# Substitutions in a minibinder against a clostridial tetraphosphatase

The target was a symmetrical bis(5'-nucleosyl)-tetraphosphatase from Clostridia, possibly a single domain of the enzyme. Its site was a largely helical surface, with hydrophobic side chains bordered by charged ones. All structures and binding changes described here came from a computational model that evaluated predicted interfaces, and none was measured.

Target sequence: MGVEHYAHSLRVELAARDLAVRYGADVERAALAGLLHDYARDLPEEQLKEMAIANNLISHPVDFLLPVLLHAPVGAYLVSRDLGILDQEILDAIARHTIGNPTMSVMEKVIFLADMIEPGRSFPGADDLRRTAEQDLDKAMLAAFDSALSYVISRGSLIHPVTVEARNNLLQQIGGR

Starting binder, 65 residues: MNYEGMTRYEIMLEVLPRPQREERERPSSGESPIERQRRFARRLLREIAEVFAALDDDDDDDYFF

The predicted pose of the binder on its target:
């Protein structure tokens, strides 16, 4: 299964590069962030929790109930520690790629979106999301949040409050022009 | 290296280069620092994938991630 996660990372690297060209993010930095976004994906949930606690990466009590989501902030921590990457824009894009953040840079949006639209994704609506991503970054981000939240609801899973806040802030940003 | 009894994280620590491993990489002519970081990162992720493929008796755990 590490091989499939590696293949996914390569596809996200390419998707992030394409989005960075389109929306004016630094292409090489986006490629690096996309390549590394799932660095901690294969860690067991107990290790994710232990590392997140030890390094003050817990942002909400839900993280203890959905520890798989911690691979994003733990991944950013480990990328910095293990690879010496100190670029905060790259680290923030990795840390926030699963749940988003109330305020997101273009780089963070590029990585979040690339993870959802890379060619290996086949969820219902993936092609519609790809088409929106070709036209408007923020409309694609709103559609991505809606798709992620709908999926979580359809599974009967807990909703992370940061994703709701991120989605609502983006909606206000778009509608409050 | 014997990975028996180790968690995936512990295995990653054993296969990951030390923080100074970039010093052992010869820069390619014309390569920028970030291109070098990306080339190094790609090689590292491939090595991690190869290790986990060799240990891949726990496919069911990866099904949900």
């Amino acid at each position: 299964m590490g091989v499939e996660h590696y293949a996914h990372s390569l596809r996200v690297e390419l998707a992030a590069r394409d989005l960075a060209v389109r929306y004016g993010a630094d292409v090489e930095r986006a490629a690096l962030a996309g390549l590394l976004h799932d660095y901690a994906r294969d860690l067991p949930e107990e290790q994710l929790k232990e590392m997140a606690i030890a390094n003050n990466l817990i942002s909400h009590p839900v993280d203890f109930l959905l520890p798989v989501l911690l691979h994003a902030p733990v991944g950013a921590y480990l990328v910095s520690r293990d690879l010496g990457i100190l670029d905060q824009e790259i680290l923030d894009a990795i840390a926030r790629h699963t749940i988003g953040n109330p305020t997101m840079s273009v780089m963070e949006k590029v990585i979040f979106l690339a993870d959802m639209i890379e060619p290996g994704r086949s969820f219902p609506g993936a092609d519609d999301l790809r088409r929106t991503a070709e036209q408007d970054l923020d409309k694609a981000m709103l559609a991505a949040f809606d798709s992620a939240l709908s999926y979580v609801i359809s599974r009967g899973s807990l909703i992370h409050p940061v994703t709701v806040e991120a989605r609502n802030n983006l909606l206000q940003q778009i509608g409050g022009r | 290296m014997n990975y028996e009894g180790m968690t995936r994280y512990e295995i990653m620590l054993e296969v990951l280069p030390r923080p100074q491993r970039e010093e052992r990489e010869r820069p390619s002519s014309g390569e920028s620092p970030i291109e070098r970081q990306r080339r190094f990162a790609r090689r590292l992720l491939r090595e991690i994938a190869e290790v986990f493929a060799a240990l891949d008796d726990d496919d069911d755990d990866d099904y949900f991630f």

The starting binder had two helices and a C-terminal tail. Helix 1 lay against target Y39, L43, Q47 and M51. Helix 2 ran along target Y6, L10, L32, L35, L36 and L83, with its arginines R38 and R42 reaching target E13. Each trial was built on the running best and compared with it. Substitutions always refer to the binder.

## The helices near target Y6 and V3

The binder bearing L13F+E22D+L45Y+D59N was predicted to engage the target less tightly than the starting design. The model could not place it reliably, so its new contacts were unknown. Binder L13 and E22 had only grazed the target, and D59 had no consistent contact. Binder L45, however, had nestled among target Y6, L35, L36 and Y39, where a larger, more polar tyrosine may have fitted poorly. The four substitutions could not be separated.

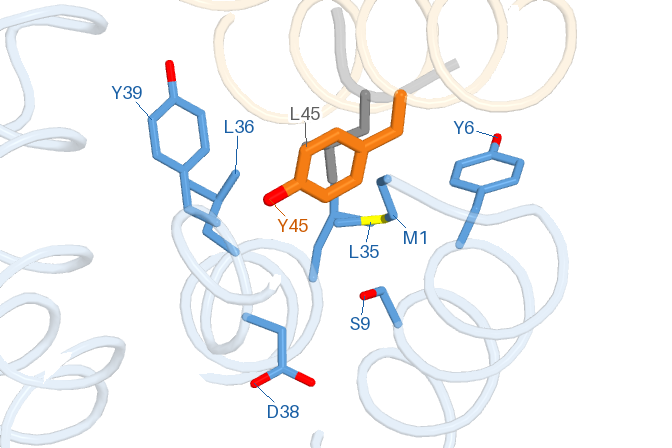
L45Y is shown near target Y6, L35, L36 and Y39, with the old side chain gray, the new one orange and target residues blue. Each close-up shows one of several predicted models, with close polar atoms joined by dashes; some don't hold up in repeat predictions, and the text doesn't count them.

In the model, A49V made binding weaker, and again no dependable binding position emerged. Binder A49, on helix 2, had rested against target Y6. Valine branches close to the backbone, a shape that may have suited neither the helix nor this close approach.

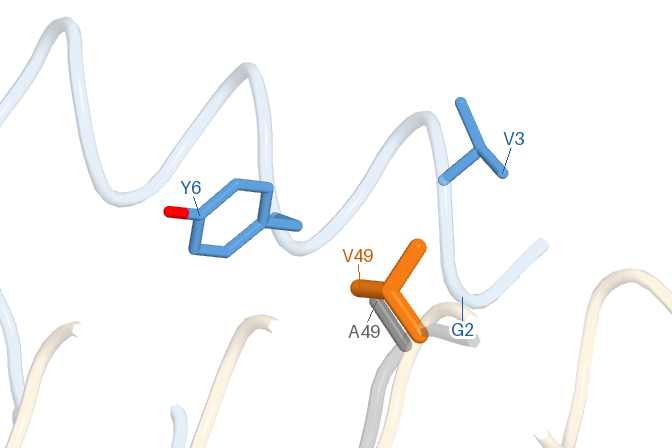
A49V is shown with target G2, V3 and Y6.

The predicted grip of the A53T variant neither tightened nor loosened. One turn further along helix 2, alanine had only brushed target V3, whereas threonine leaned on it and hydrogen-bonded to its backbone. The added contact brought no evident benefit, and the starting design remained the running best.

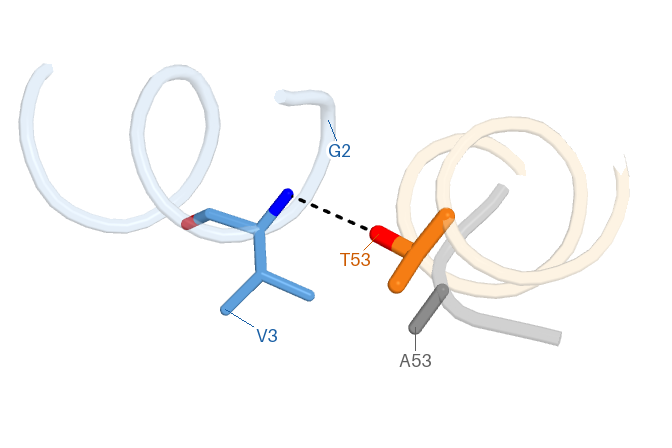
A53T is shown with target G2 and V3.

## Helix 1 and the C-terminal tail

The modelled verdict on M12Q+F65Q was beneficial, and this variant became the running best. On helix 1, methionine had lain against target L43, while glutamine only skimmed target Y39 and L43. At the tail's end, F65 had lacked a stable partner, but Q65 met target F123 and Y151 and hydrogen-bonded to target S147. Binder D61 also formed a salt bridge with target R41. Tail contacts may have helped, although neither substitution was tested alone.

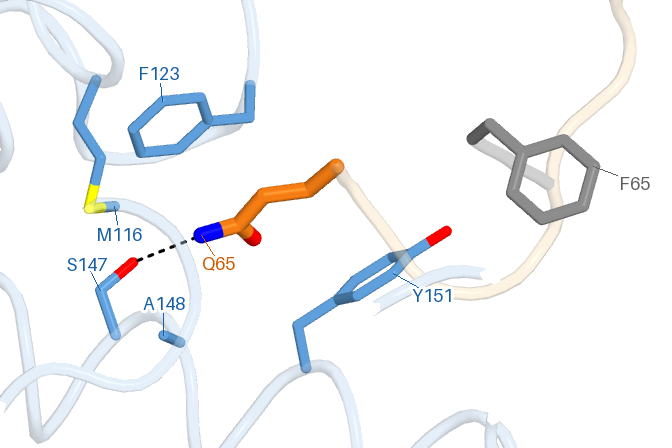
F65Q is shown near target F123, S147 and Y151, with the old binder laid onto the new pose.

With Y63I, the predicted complex seemed more loosely bound. The tail's tyrosine had contacted target L66, V68, L69, V152 and S157 and hydrogen-bonded to the backbone of target L158. Isoleucine, lacking both ring and hydroxyl, met target R121 instead. The binder shifted, and its D61 and D62 lost salt bridges to target R41 and R155, suggesting that tyrosine had organized the tail in this design.

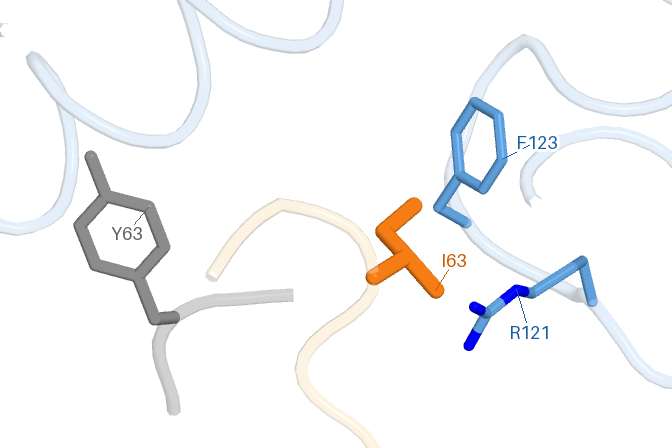
Y63I is shown near target R121 and F123, with the old binder laid onto the new pose.

The binder bearing R8Q+Q65Y was expected to hold the target less tightly than the running best. Binder R8, on helix 1, had hydrogen-bonded to the backbone of target D42 and touched target P44; the shorter glutamine kept neither contact. Binder Y65 moved to target L69 and V152, giving up the hydrogen bond to target S147. The pose shifted and the same tail salt bridges disappeared. Either substitution could have been responsible.

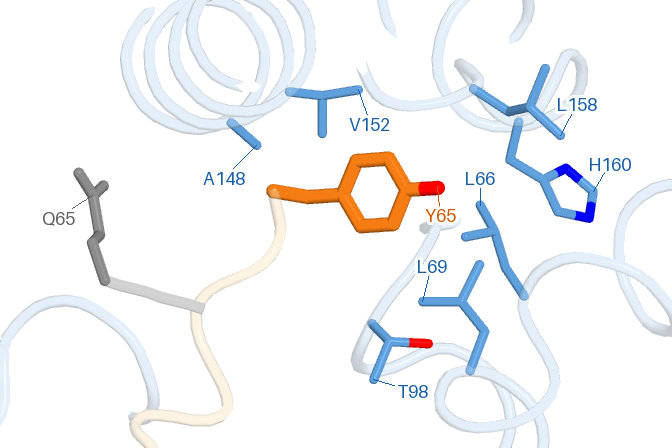
Q65Y is shown near target L66, L69 and V152, with the old binder laid onto the new pose.

## The helices and the charged borders of the site

On the prediction, Y9R+R38V strengthened binding, and both substitutions were carried forward. Binder Y9 had covered target L43, Q47 and M51; arginine kept L43 and hydrogen-bonded to the backbone of target Y39. On helix 2, R38 had formed salt bridges with target E13 and E28 but also sat near the like charge of target R17. Valine shed these charge interactions while retaining target A31 and L32. A compact hydrophobic residue may have sufficed there, though the credit could not be divided.

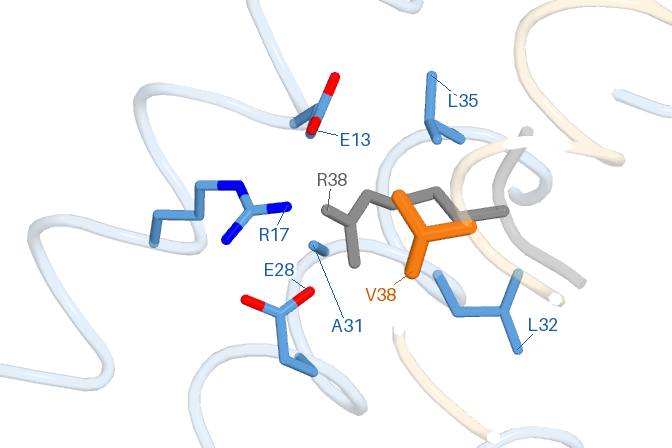
R38V is shown with target E13, R17, E28, A31 and L32.

The computed grip of the P19L variant tightened greatly, making it the running best. Proline had touched target L83, yet leucine made no lasting contact, so direct contacts did not explain the gain. Proline lacks the backbone NH used in helical hydrogen bonding, and its removal may have let helix 1 settle differently. Consistent with this, binder R9 reached target L78 and binder Q12 hydrogen-bonded to the backbone of target Y39.

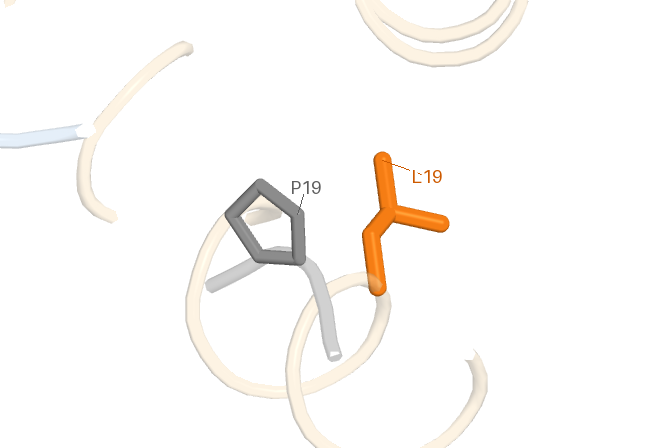
P19L is shown with the old binder laid onto the new pose and no target residue close enough to be drawn.

The model judged R8K+F52Y inconsequential, and the running best stayed. Binder R8 had by then only skirted the target, whereas lysine hydrogen-bonded to the backbone of target D38, Y39 and R41 and touched target L43. On helix 2, tyrosine made fainter contact with target G2 than phenylalanine had. The new hydrogen bonds gave no net advantage.

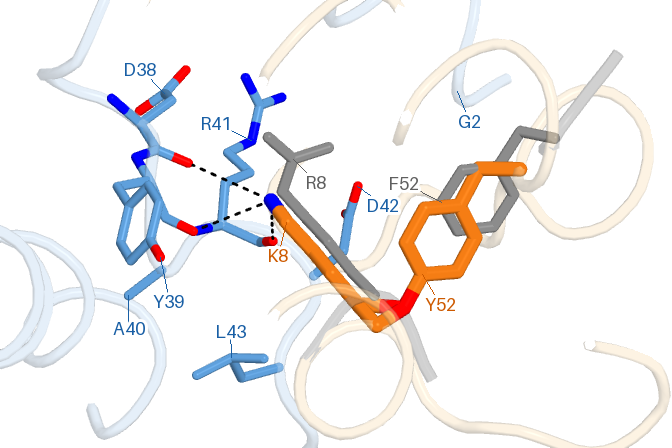
R8K and F52Y are shown with target G2, D38, Y39, R41 and L43.

## The surfaces around target L83, L32 and G2

With L16D+I34N, the modelled complex seemed far more loosely bound. Binder L16, on helix 1, had rested on target D82 and L83, and aspartate hardly reached either. Binder I34, on helix 2, had spanned target E28, R29 and L32, of which asparagine kept only E28. Both substitutions replaced hydrophobic surface with polar groups, and the acidic D16 may also have been unwelcome near target D82.

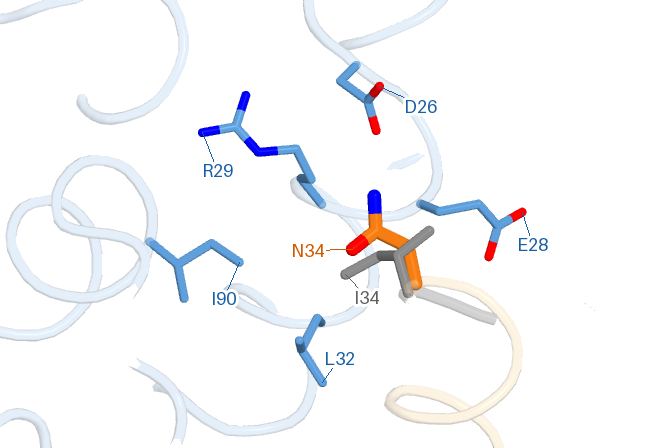
I34N is shown with target E28, R29 and L32.

The binder bearing L16G+D57F engaged the target less tightly than the running best, according to the model. Glycine, which has no side chain and tends to destabilize helices, lost target D82 and L83. Late in helix 2, D57 had touched target M1 and hydrogen-bonded to the backbone of target G2, while phenylalanine found no regular partner. Either loss could have mattered.

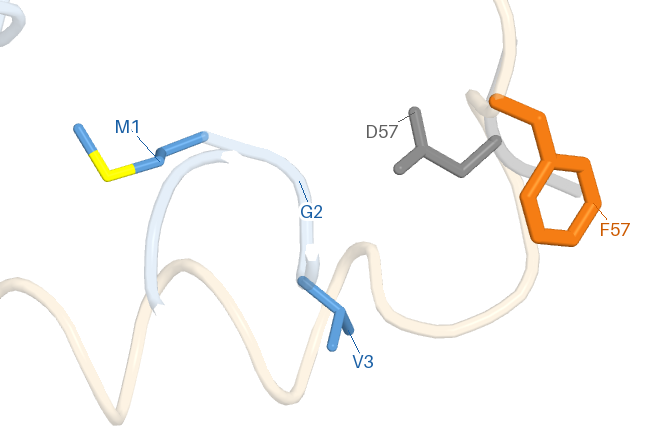
D57F is shown with target M1, G2 and V3.

## The tail and helix 2

By prediction, F52Q+Q65K left binding no different, and the pair was not adopted. Binder Q52 contacted target G2 much as phenylalanine had. Binder K65 lost the glutamine's contacts with target F123, S147 and Y151, and binder Y63 left target L66 and L69. These tail contacts therefore appeared dispensable in this background.

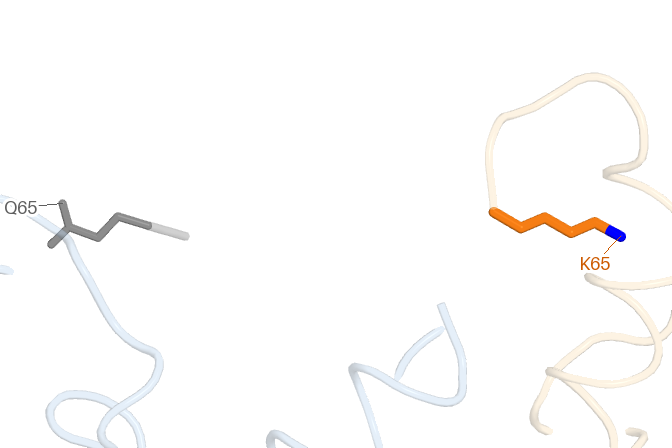
Q65K is shown with the old binder laid onto the new pose and no target residue close enough to be drawn.

The modelled grip of the V38R+Q65F variant loosened. Restoring binder R38 recovered the salt bridges with target E13 and E28, along with the like-charge approach to target R17. Binder F65 lost the hydrogen bonds to target S147 and only grazed target R121, while binder R9 left target L43 and L78. Since Q65 had just proved replaceable, suspicion fell on R38, although this trial did not isolate it.

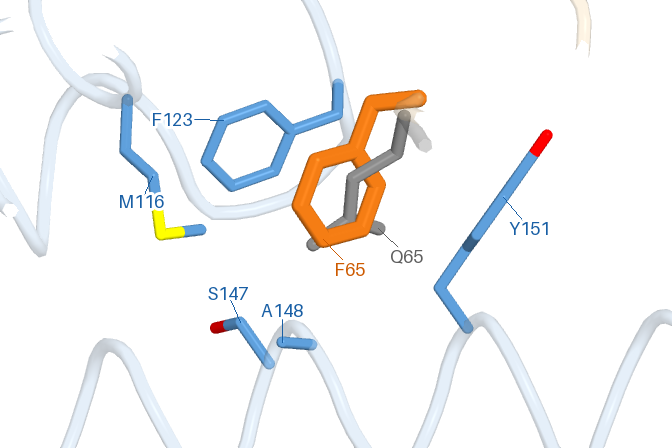
Q65F is shown with target F123, S147 and Y151.

The computed verdict on R42M+L44I, both on helix 2, was detrimental. Methionine kept the arginine's contact with target L10, added target L35 and removed a like charge near target R17, but it could not form the salt bridge with target E13. Isoleucine sat more firmly on target L83 than leucine had. The extra hydrophobic contact may not have repaid the lost salt bridges, which included that of binder R9 with target D82.

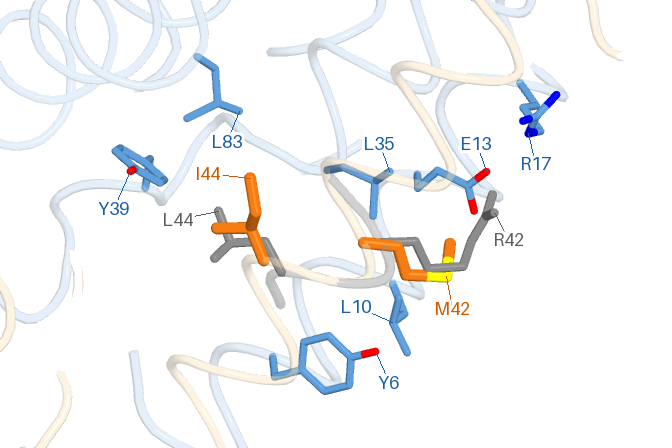
R42M and L44I are shown with target L10, E13, R17, L35 and L83.

## Contacts across both helices and the termini

With R8E+R9E+L16Y+A49M, the complex seemed more loosely bound in the model. Binder E8 gained a salt bridge with target R81, but E9 lost the arginine's contacts with target L43 and L78 and its salt bridge with target D82. Binder Y16 hydrogen-bonded to target Y39 and D82 while leaving target L83, and binder M49 added target V3 to its contact with Y6. The charge reversal at binder position 9 was a plausible cause, though not a demonstrated one.

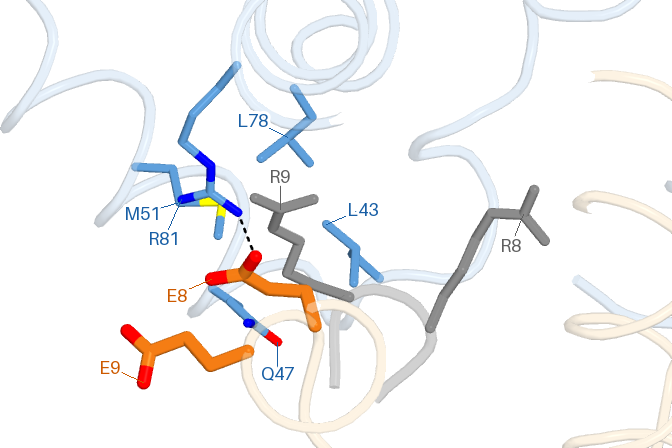
R8E and R9E are shown near target L43, L78 and R81, with the old binder laid onto the new pose.

The binder bearing E4K+P17A+F52Y+F64S was predicted to engage the target more tightly than the running best, and replaced it. Binder positions 4 and 17 had no stable contacts before or after. Binder Y52 moved from target G2 to D42, and S64 gave up the phenylalanine's contacts with target V68, L69, H71 and T98. The pose shifted, bringing binder R9 against target Q47 and M51. Removing another proline from helix 1 may have helped, but the contacts did not identify a cause.

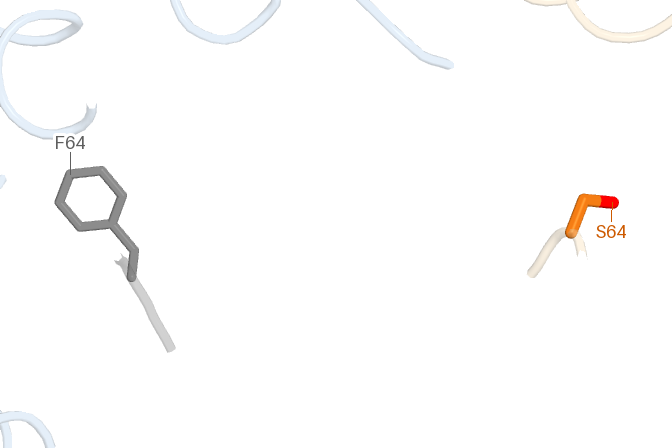
F64S is shown with the old binder laid onto the new pose and no target residue close enough to be drawn.

On this prediction, L16F+L45F made binding much weaker. Binder F16 retained target D82 and L83, and F45 added target S9, L36 and Y39 to the leucine's Y6 and L35. Meanwhile, binder R9 lost target Q47 and M51, and binder Q12 no longer lay against target Y39. One or both rings may have been too bulky for the helices to seat together on the target.

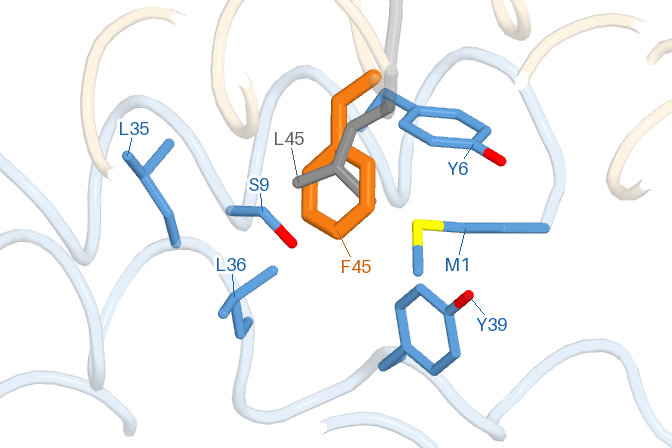
L45F is shown with target Y6, S9, L35, L36 and Y39.

## The complete interface

The best design overall carried E4K+Y9R+M12Q+P17A+P19L+R38V+F52Y+F64S+F65Q. It was predicted to bind far better than the starting design, through a confidently modelled interface formed by its two helices.

Final binder: MNYKGMTRREIQLEVLARLQREERERPSSGESPIERQVRFARRLLREIAEVYAALDDDDDDDYSQ

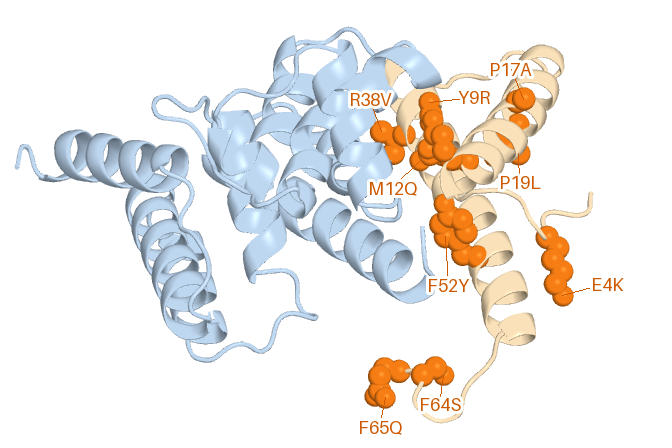
The whole final complex is shown with the target pale blue, the binder pale orange and side chains that differ from the start as orange spheres.

The predictions favored a helix 2 with small or aliphatic side chains along the target's hydrophobic surface: I34 and V38 at target L32, A41 at target L36, L45 at target Y6 and L35, and A49 at target Y6. Binder F40 and L44 covered target L83, and R42 supplied a positive partner for target E13. On helix 1, they favored R9 between target L78 and D82, Q12 at the backbone of target Y39, and L16 against target D82 and L83. Most of these preferences came from combined substitutions or persistent contacts and remained inferences.

The clearest single gain came from replacing the proline at binder position 19. The tail was absent from the final interface, although Y63 had mattered earlier. The predictions argued against valine at binder position 49 and, less directly, against aromatic rings at 45, departures from leucine at 16, a polar residue at 34 and loss of positive charge at 9 or 42. Overall, they favored well-formed helices with closely fitting side chains over added bulk or extra contacts.